Designing a minibinder against a Paracoccaceae sulfite reductase

Target sequence: MKRRFHPSVVTANDLFEGHPVWRTAEGRWSATIREAEVLNTPEAAEARLAEAAAEAGQVVGPYLAEVATTPRGPAPLHFREVFRVRGPARPQPDSHDQRPGD

Starting binder: SKKELFKAFFESLQGIAKADDEDLFDLIREAVDKLEKVIEEDPEIAKEFAKILDKIKKVLDSGEEDEENYIKLLKYLYEIEVLATKWYRKLILQ

Modelled complex:
Amino acid sequence: MKRRFHPSVVTANDLFEGHPVWRTAEGRWSATIREAEVLNTPEAAEARLAEAAAEAGQVVGPYLAEVATTPRGPAPLHFREVFRVRGPARPQPDSHDQRPGD
Amino acid sequence: SKKELFKAFFESLQGIAKADDEDLFDLIREAVDKLEKVIEEDPEIAKEFAKILDKIKKVLDSGEEDEENYIKLLKYLYEIEVLATKWYRKLILQ
Repeated sequence: MKRRFHPSVVTANDLFEGHPVWRTAEGRWSATIREAEVLNTPEAAEARLAEAAAEAGQVVGPYLAEVATTPRGPAPLHFREVFRVRGPARPQPDSHDQRPGD
Repeated sequence: SKKELFKAFFESLQGIAKADDEDLFDLIREAVDKLEKVIEEDPEIAKEFAKILDKIKKVLDSGEEDEENYIKLLKYLYEIEVLATKWYRKLILQ
């Protein structure tokens, strides 16, 4: 029984800044998942992942993450990847640690 | 070496991305165990990870594998990924 392939992107963590990054079609690493190359076949995905894994100087831990197609580009499909795109949850803005009138 | 121990930690995090919900807590325990081996060799690293590891262990030790705890662990995994990457970079640069 063959597993159905789902469109994916290559993601990793930036070695110098530490935050998540996504690989573009040009082979660069972007902090914006919308710029990621969407890989639509397992062969393309495996090839791009192998290329990323061979690039030892810029990122750590490259892997494939499944994405949904949206009008604004690829978006994370699974909760772990949602948190990588958004970053850690933060308190809603305007907790008033400032004095009134500022 | 510390470098090899960090690489093992990153590899365990890759496995978490593919995990079913029922395996997630066990895989996170395994990742934490690998990170703790790094920490045992370096008190300065231990200091920086102490707070986040304490939060993760609280959730794991609660025994409650509900959605709220999964969300907490995912937030903490993000933080620990960033911190571990920065320390790994320091080891590479010497």

All structures and effects here are computed predictions, and real binding may differ.

1. Binder Lys86, in helix 4, only grazes target Glu17. What does p.Lys86Met do? Result: Predicted binding is about the same, so the starting design remains the reference, the best design so far, on which each mutation is made. Met86 finds no steady partner, while binder Arg89 gains a hydrogen bond to the target Phe16 backbone. The lysine seems to contribute little.

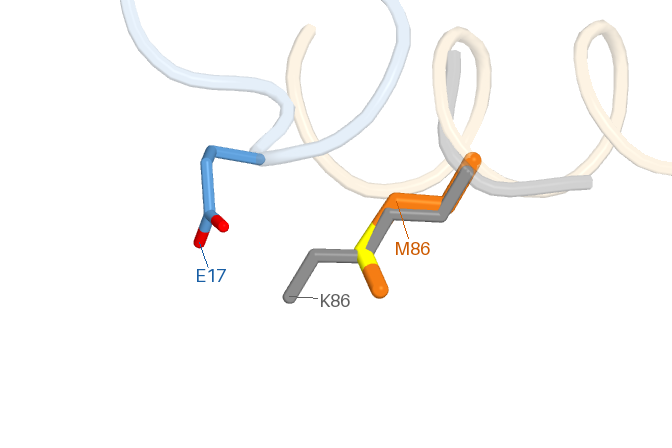
p.Lys86Met near target Glu17, with the old side chain gray, the new one orange and target residues blue. The close-ups each come from a single predicted structure, whose polar contacts are dashed; the text goes by what most predictions agree on, which may be fewer bonds.

2. Binder Tyr78, in helix 4, lies against target Pro20, Arg84, Gly87 and Pro88. How does p.Tyr78His fare? Result: It is predicted to weaken binding and is dropped. The binder has no reliable modelled placement, so new contacts cannot be read. A smaller, more polar ring may cover this patch poorly.

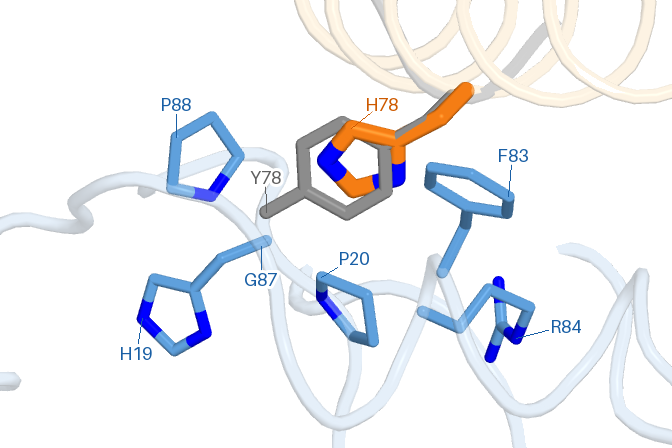
p.Tyr78His among target Pro20, Arg84, Gly87 and Pro88.

3. Binder Glu67, in helix 4, brushes target Phe79. Does p.Glu67Gln matter? Result: No real change is expected, and the reference stands. Glutamine touches Phe79 just as lightly, suggesting that the charge is unimportant here.

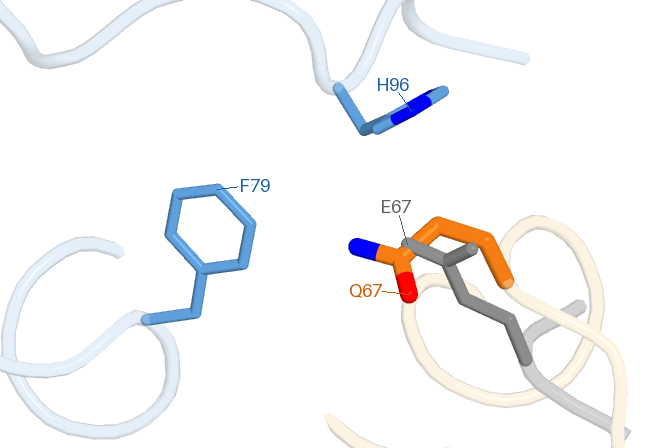
p.Glu67Gln with target Phe79 and His96.

4. Binder Leu13, in helix 1, makes slight contact with target Arg80. What follows from p.Leu13Val? Result: Predicted binding holds level, and leucine stays. The shorter valine has no steady target contact, but there was probably little to lose.

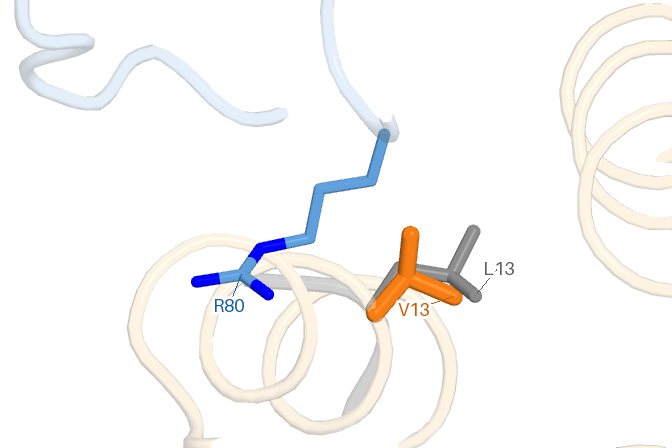
p.Leu13Val near target Arg80.

5. Binder Lys86 skims target Glu17. What is the effect of p.Lys86Arg? Result: The design is expected to bind much like the reference and is not kept. Arginine hydrogen-bonds to the Glu17 backbone, a reminder that an added bond need not bring a gain.

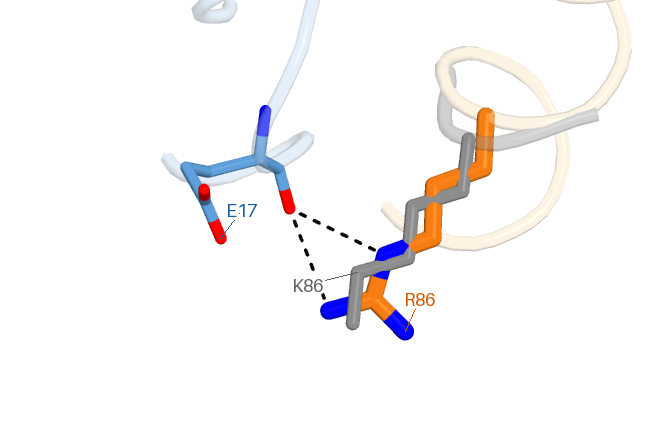
p.Lys86Arg beside target Glu17.

6. Binder Ala17, in helix 1, rests on target Tyr63. What happens with p.Ala17Asp? Result: This mutation is predicted to strengthen binding, and the design becomes the reference. Asp17 forms a salt bridge with target Arg80 and a backbone hydrogen bond to target His78, and lies against His78 and target Glu81. These polar contacts probably outweigh the like charge of that glutamate.

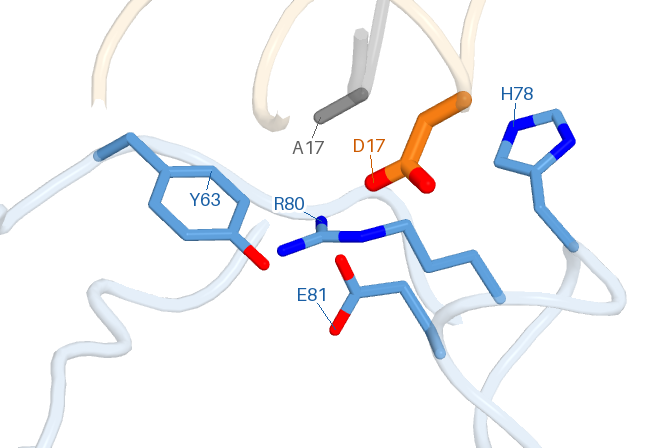
p.Ala17Asp with target Tyr63, His78, Arg80 and Glu81.

7. Binder Tyr78 covers target Pro20, Arg84, Gly87 and Pro88. How does p.Tyr78Phe, which removes only the hydroxyl, compare? Result: It is expected to hurt, so tyrosine stays. Phenylalanine meets the same residues, and hydrogen bonds even appear from binder Glu81 to target Asn13 and from binder Arg89 to the target Phe16 backbone. The hydroxyl seems to matter, though the contacts do not show why.

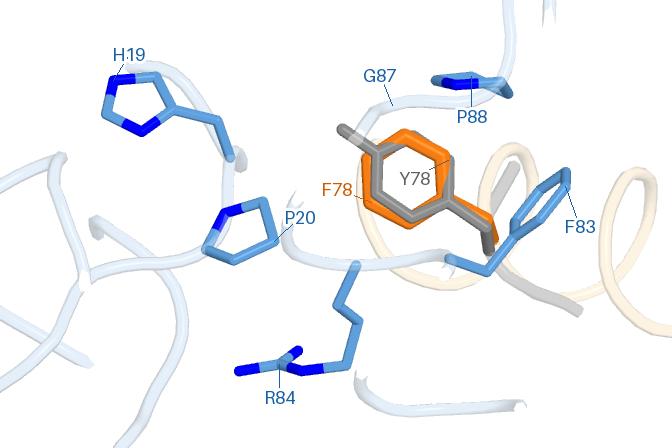
p.Tyr78Phe among target Pro20, Arg84, Gly87 and Pro88.

8. In the current reference, binder Leu13 has a backbone hydrogen bond to target Arg80. What does p.Leu13Asp do? Result: Binding is predicted to weaken, and the mutation is discarded. Asp13 keeps that bond and adds a salt bridge to Arg80, but binder Asp17 loses its own. Binder Ile16 also leaves Arg80, and binder Glu81 leaves target Asn13. The aspartates may be competing for one arginine.

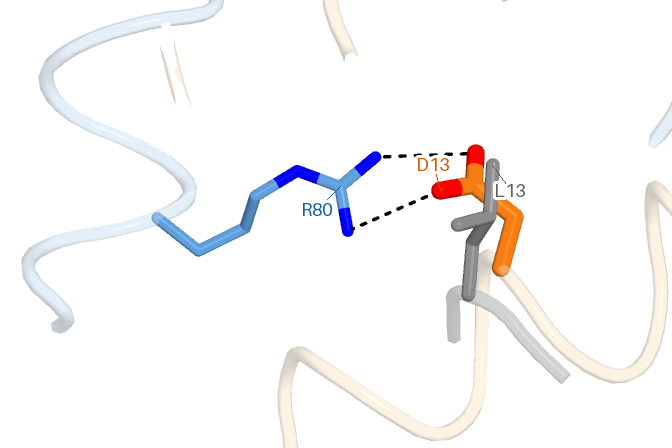
p.Leu13Asp beside target Arg80.

9. Binder Glu81, in helix 4, forms salt bridges with target Arg80 and Arg84 and touches target Asn13. What comes of p.Glu81Ile? Result: It is predicted to weaken binding severely and is dropped. The modelled pose becomes uncertain, probably because a hydrophobic side chain cannot pair with the arginines.

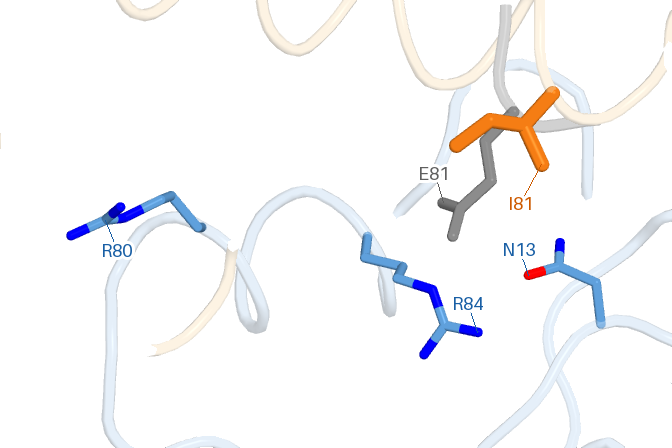
p.Glu81Ile with target Asn13, Arg80 and Arg84.

10. Binder Leu13 bonds to target Arg80 through the backbone. What about p.Leu13Ser? Result: The expected effect is neutral, leaving the reference as it is. Serine retains that bond and adds its own to Arg80. Binder Asp17 now packs against Arg80, while binder Glu81 loses touch with target Asn13. A small, uncharged residue appears acceptable here.

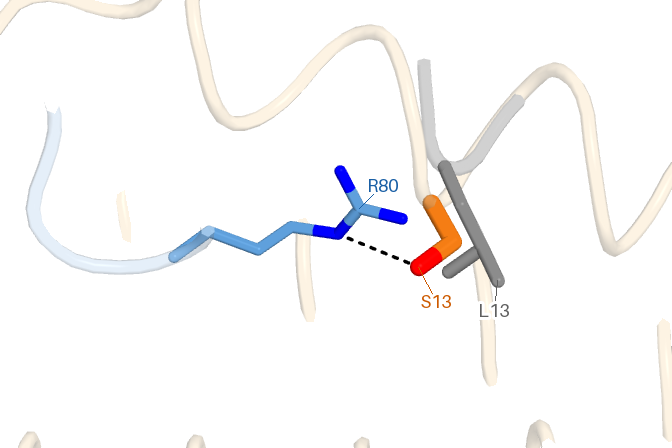
p.Leu13Ser beside target Arg80.

11. Binder Arg89, in helix 4, lies on target Leu15 and Phe16 and hydrogen-bonds to the Leu15 backbone. How does the charge reversal p.Arg89Glu fare? Result: It is expected to help, and it joins Asp17 in the new reference. Glu89 keeps the packing without the hydrogen bond, and binder Leu93 replaces binder Ile92 against Leu15. The end of the helix may sit better, but the contacts offer no clear explanation.

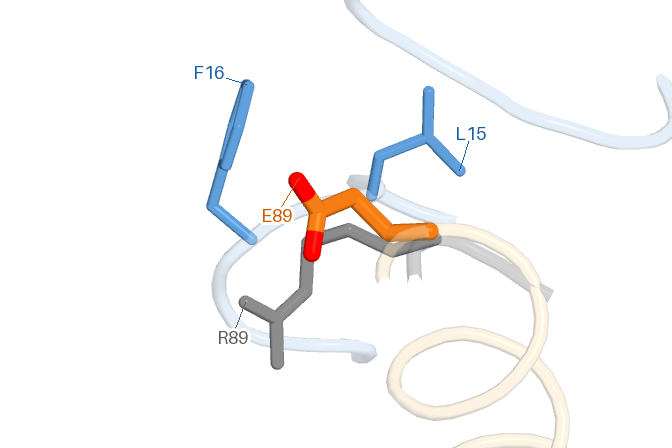
p.Arg89Glu against target Leu15 and Phe16.

12. Binder Gln14, in helix 1, hydrogen-bonds to the target Gly61 backbone and leans on target Tyr63. What does p.Gln14Ala change? Result: Predicted binding hardly moves, and glutamine is retained. Alanine still reaches Tyr63, so the lost hydrogen bond looks dispensable.

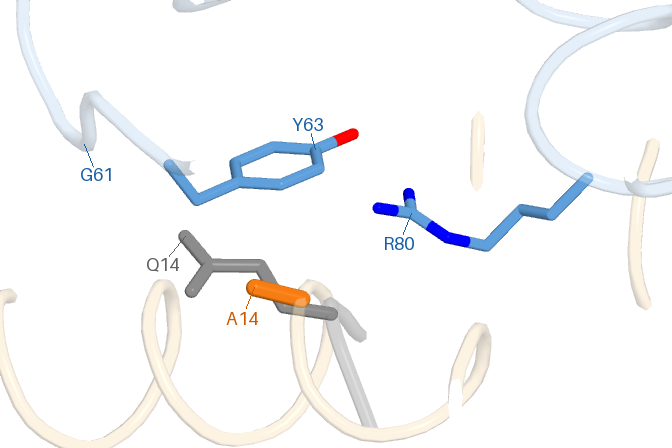
p.Gln14Ala with target Gly61, Tyr63 and Arg80.

13. Binder Asp17 pairs with target Arg80, has a backbone bond to target His78, and sits against His78 and target Glu81. What is the effect of p.Asp17Ser? Result: The mutation is predicted to strengthen binding and enters the reference alongside Glu89. Serine hydrogen-bonds to both Arg80 and Glu81 of the target, while binder Ile16 and Ala19 gain backbone bonds to His78. A neutral hydroxyl can serve partners of either charge, and likely relieves the repulsion from the glutamate.

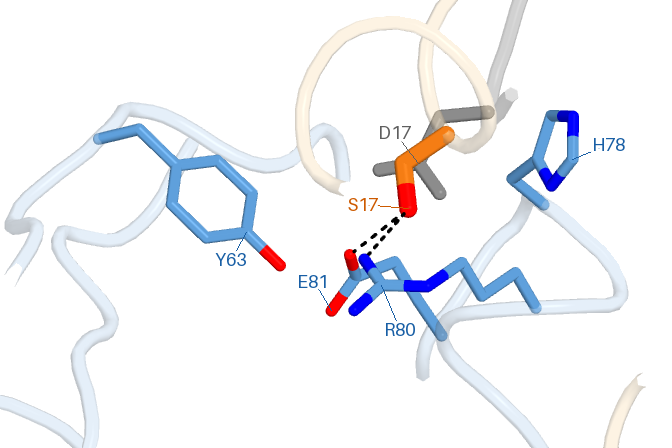
p.Asp17Ser with target Tyr63, His78, Arg80 and Glu81.

14. Binder Lys86 now packs against target Glu17. What does p.Lys86Arg do in this setting? Result: Again no appreciable difference is predicted, and lysine stays. Arginine keeps the packing and bonds to the Glu17 backbone, apparently to little benefit.

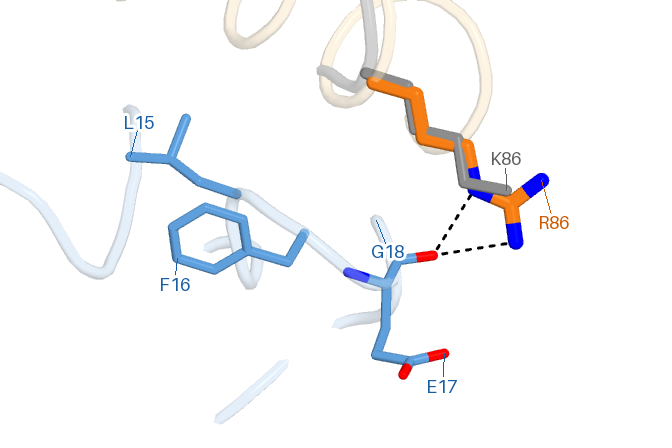
p.Lys86Arg near target Leu15, Phe16, Glu17 and Gly18.

15. Binder Tyr88, in helix 4, spans target Leu15 and Val60. How does p.Tyr88Met compare? Result: It is expected to hurt badly and is not kept. Methionine reaches only Val60. Binder Leu93 also loses target Leu15, and binder Lys86 loses target Glu17. The broad, rigid ring probably seats this end of the helix in a way that a flexible chain cannot.

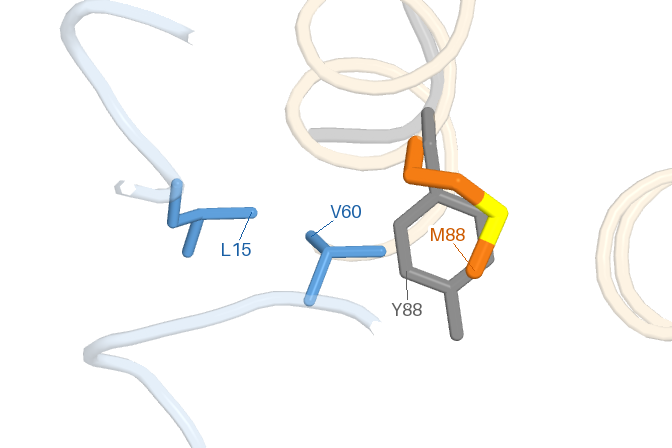
p.Tyr88Met with target Leu15 and Val60.

16. Binder Glu67 sits at the fringe of target Phe79. What follows from p.Glu67Val? Result: Binding is predicted to stay much the same, as does the reference. Valine makes no lasting contact, which fits a position peripheral to the interface.

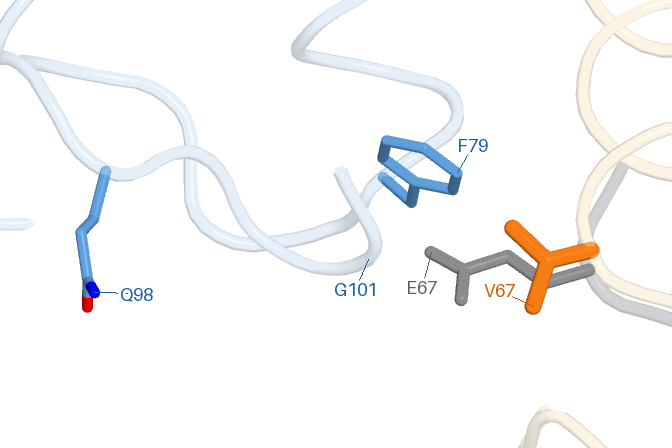
p.Glu67Val with target Phe79, Gln98 and Gly101.

17. Binder Ser17 hydrogen-bonds to target Arg80 and Glu81. What happens with p.Ser17Arg? Result: A large loss of binding is predicted, so serine stays. Arg17 instead bonds to target Tyr63 and presses against the like-charged target Arg84. Binder Ile16, Ala19 and Asp21 form new polar links to Arg80, but Ile16 loses its packing there and its bond to target His78, and binder Leu13 loses its bond to Arg80. Bulk and positive charge probably disturb the local fit.

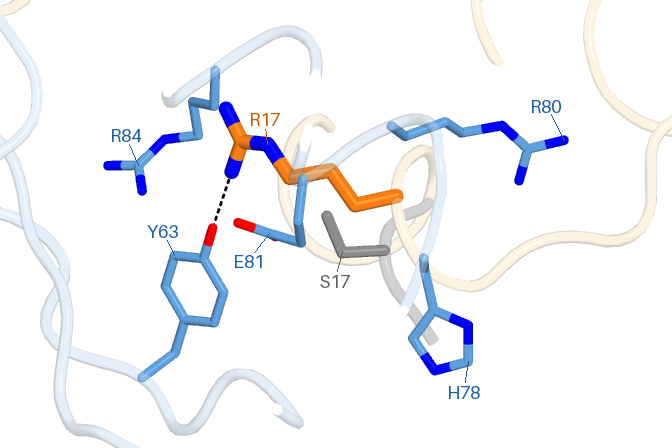
p.Ser17Arg with target Tyr63, His78, Arg80, Glu81 and Arg84.

18. Binder Glu81 bridges target Arg80 and Arg84 beside target Asn13. What does p.Glu81Tyr do? Result: It is predicted to weaken binding sharply and is dropped. No dependable pose emerges. As with isoleucine, losing the negative charge is the likely cause.

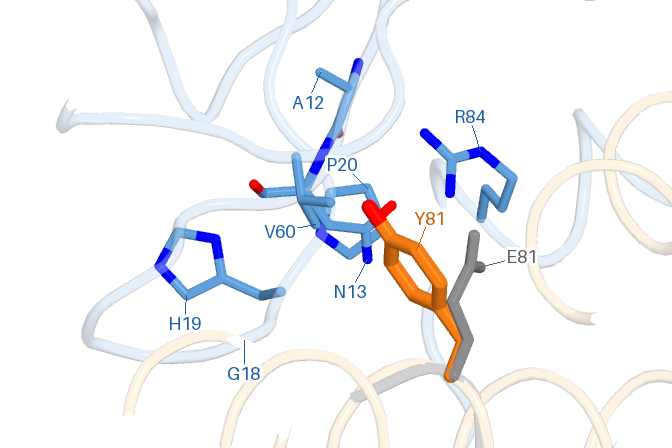
p.Glu81Tyr laid onto the reference pose, near target Asn13, Pro20, Val60 and Arg84.

The best design overall is design 13, which differs from the start by p.Ala17Ser + p.Arg89Glu. It has a confidently modelled interface and is predicted to bind far better than the starting binder.

Final binder: SKKELFKAFFESLQGISKADDEDLFDLIREAVDKLEKVIEEDPEIAKEFAKILDKIKKVLDSGEEDEENYIKLLKYLYEIEVLATKWYEKLILQ

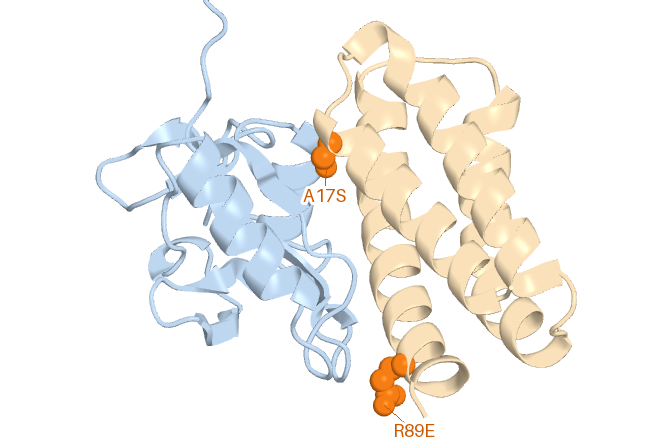
The final complex, with the target pale blue, the binder pale orange and side chains that differ from the start as orange spheres.

The predictions favor a binder whose helix 4 offers glutamate at 81 to target Arg80 and Arg84, tyrosine at 78 to the patch around target Pro20 and Pro88, and tyrosine at 88 to target Leu15 and Val60. Glutamate is preferred to arginine at binder position 89. In helix 1, position 17 does best with a small, neutral hydrogen-bonding residue, serine, between target Arg80 and Glu81. Binder Ile71 and Leu74 cover target Phe79 and Phe83, and binder Thr85 meets target Leu15 and Val60, though these were never varied.

Binder positions 14, 67 and 86 tolerate the changes tried, and 13 accepts valine or serine. The predictions argue against losing the acid at binder position 81, replacing tyrosine with histidine or phenylalanine at 78 or with methionine at 88, placing arginine at 17, and adding aspartate at 13 when 17 is already acidic.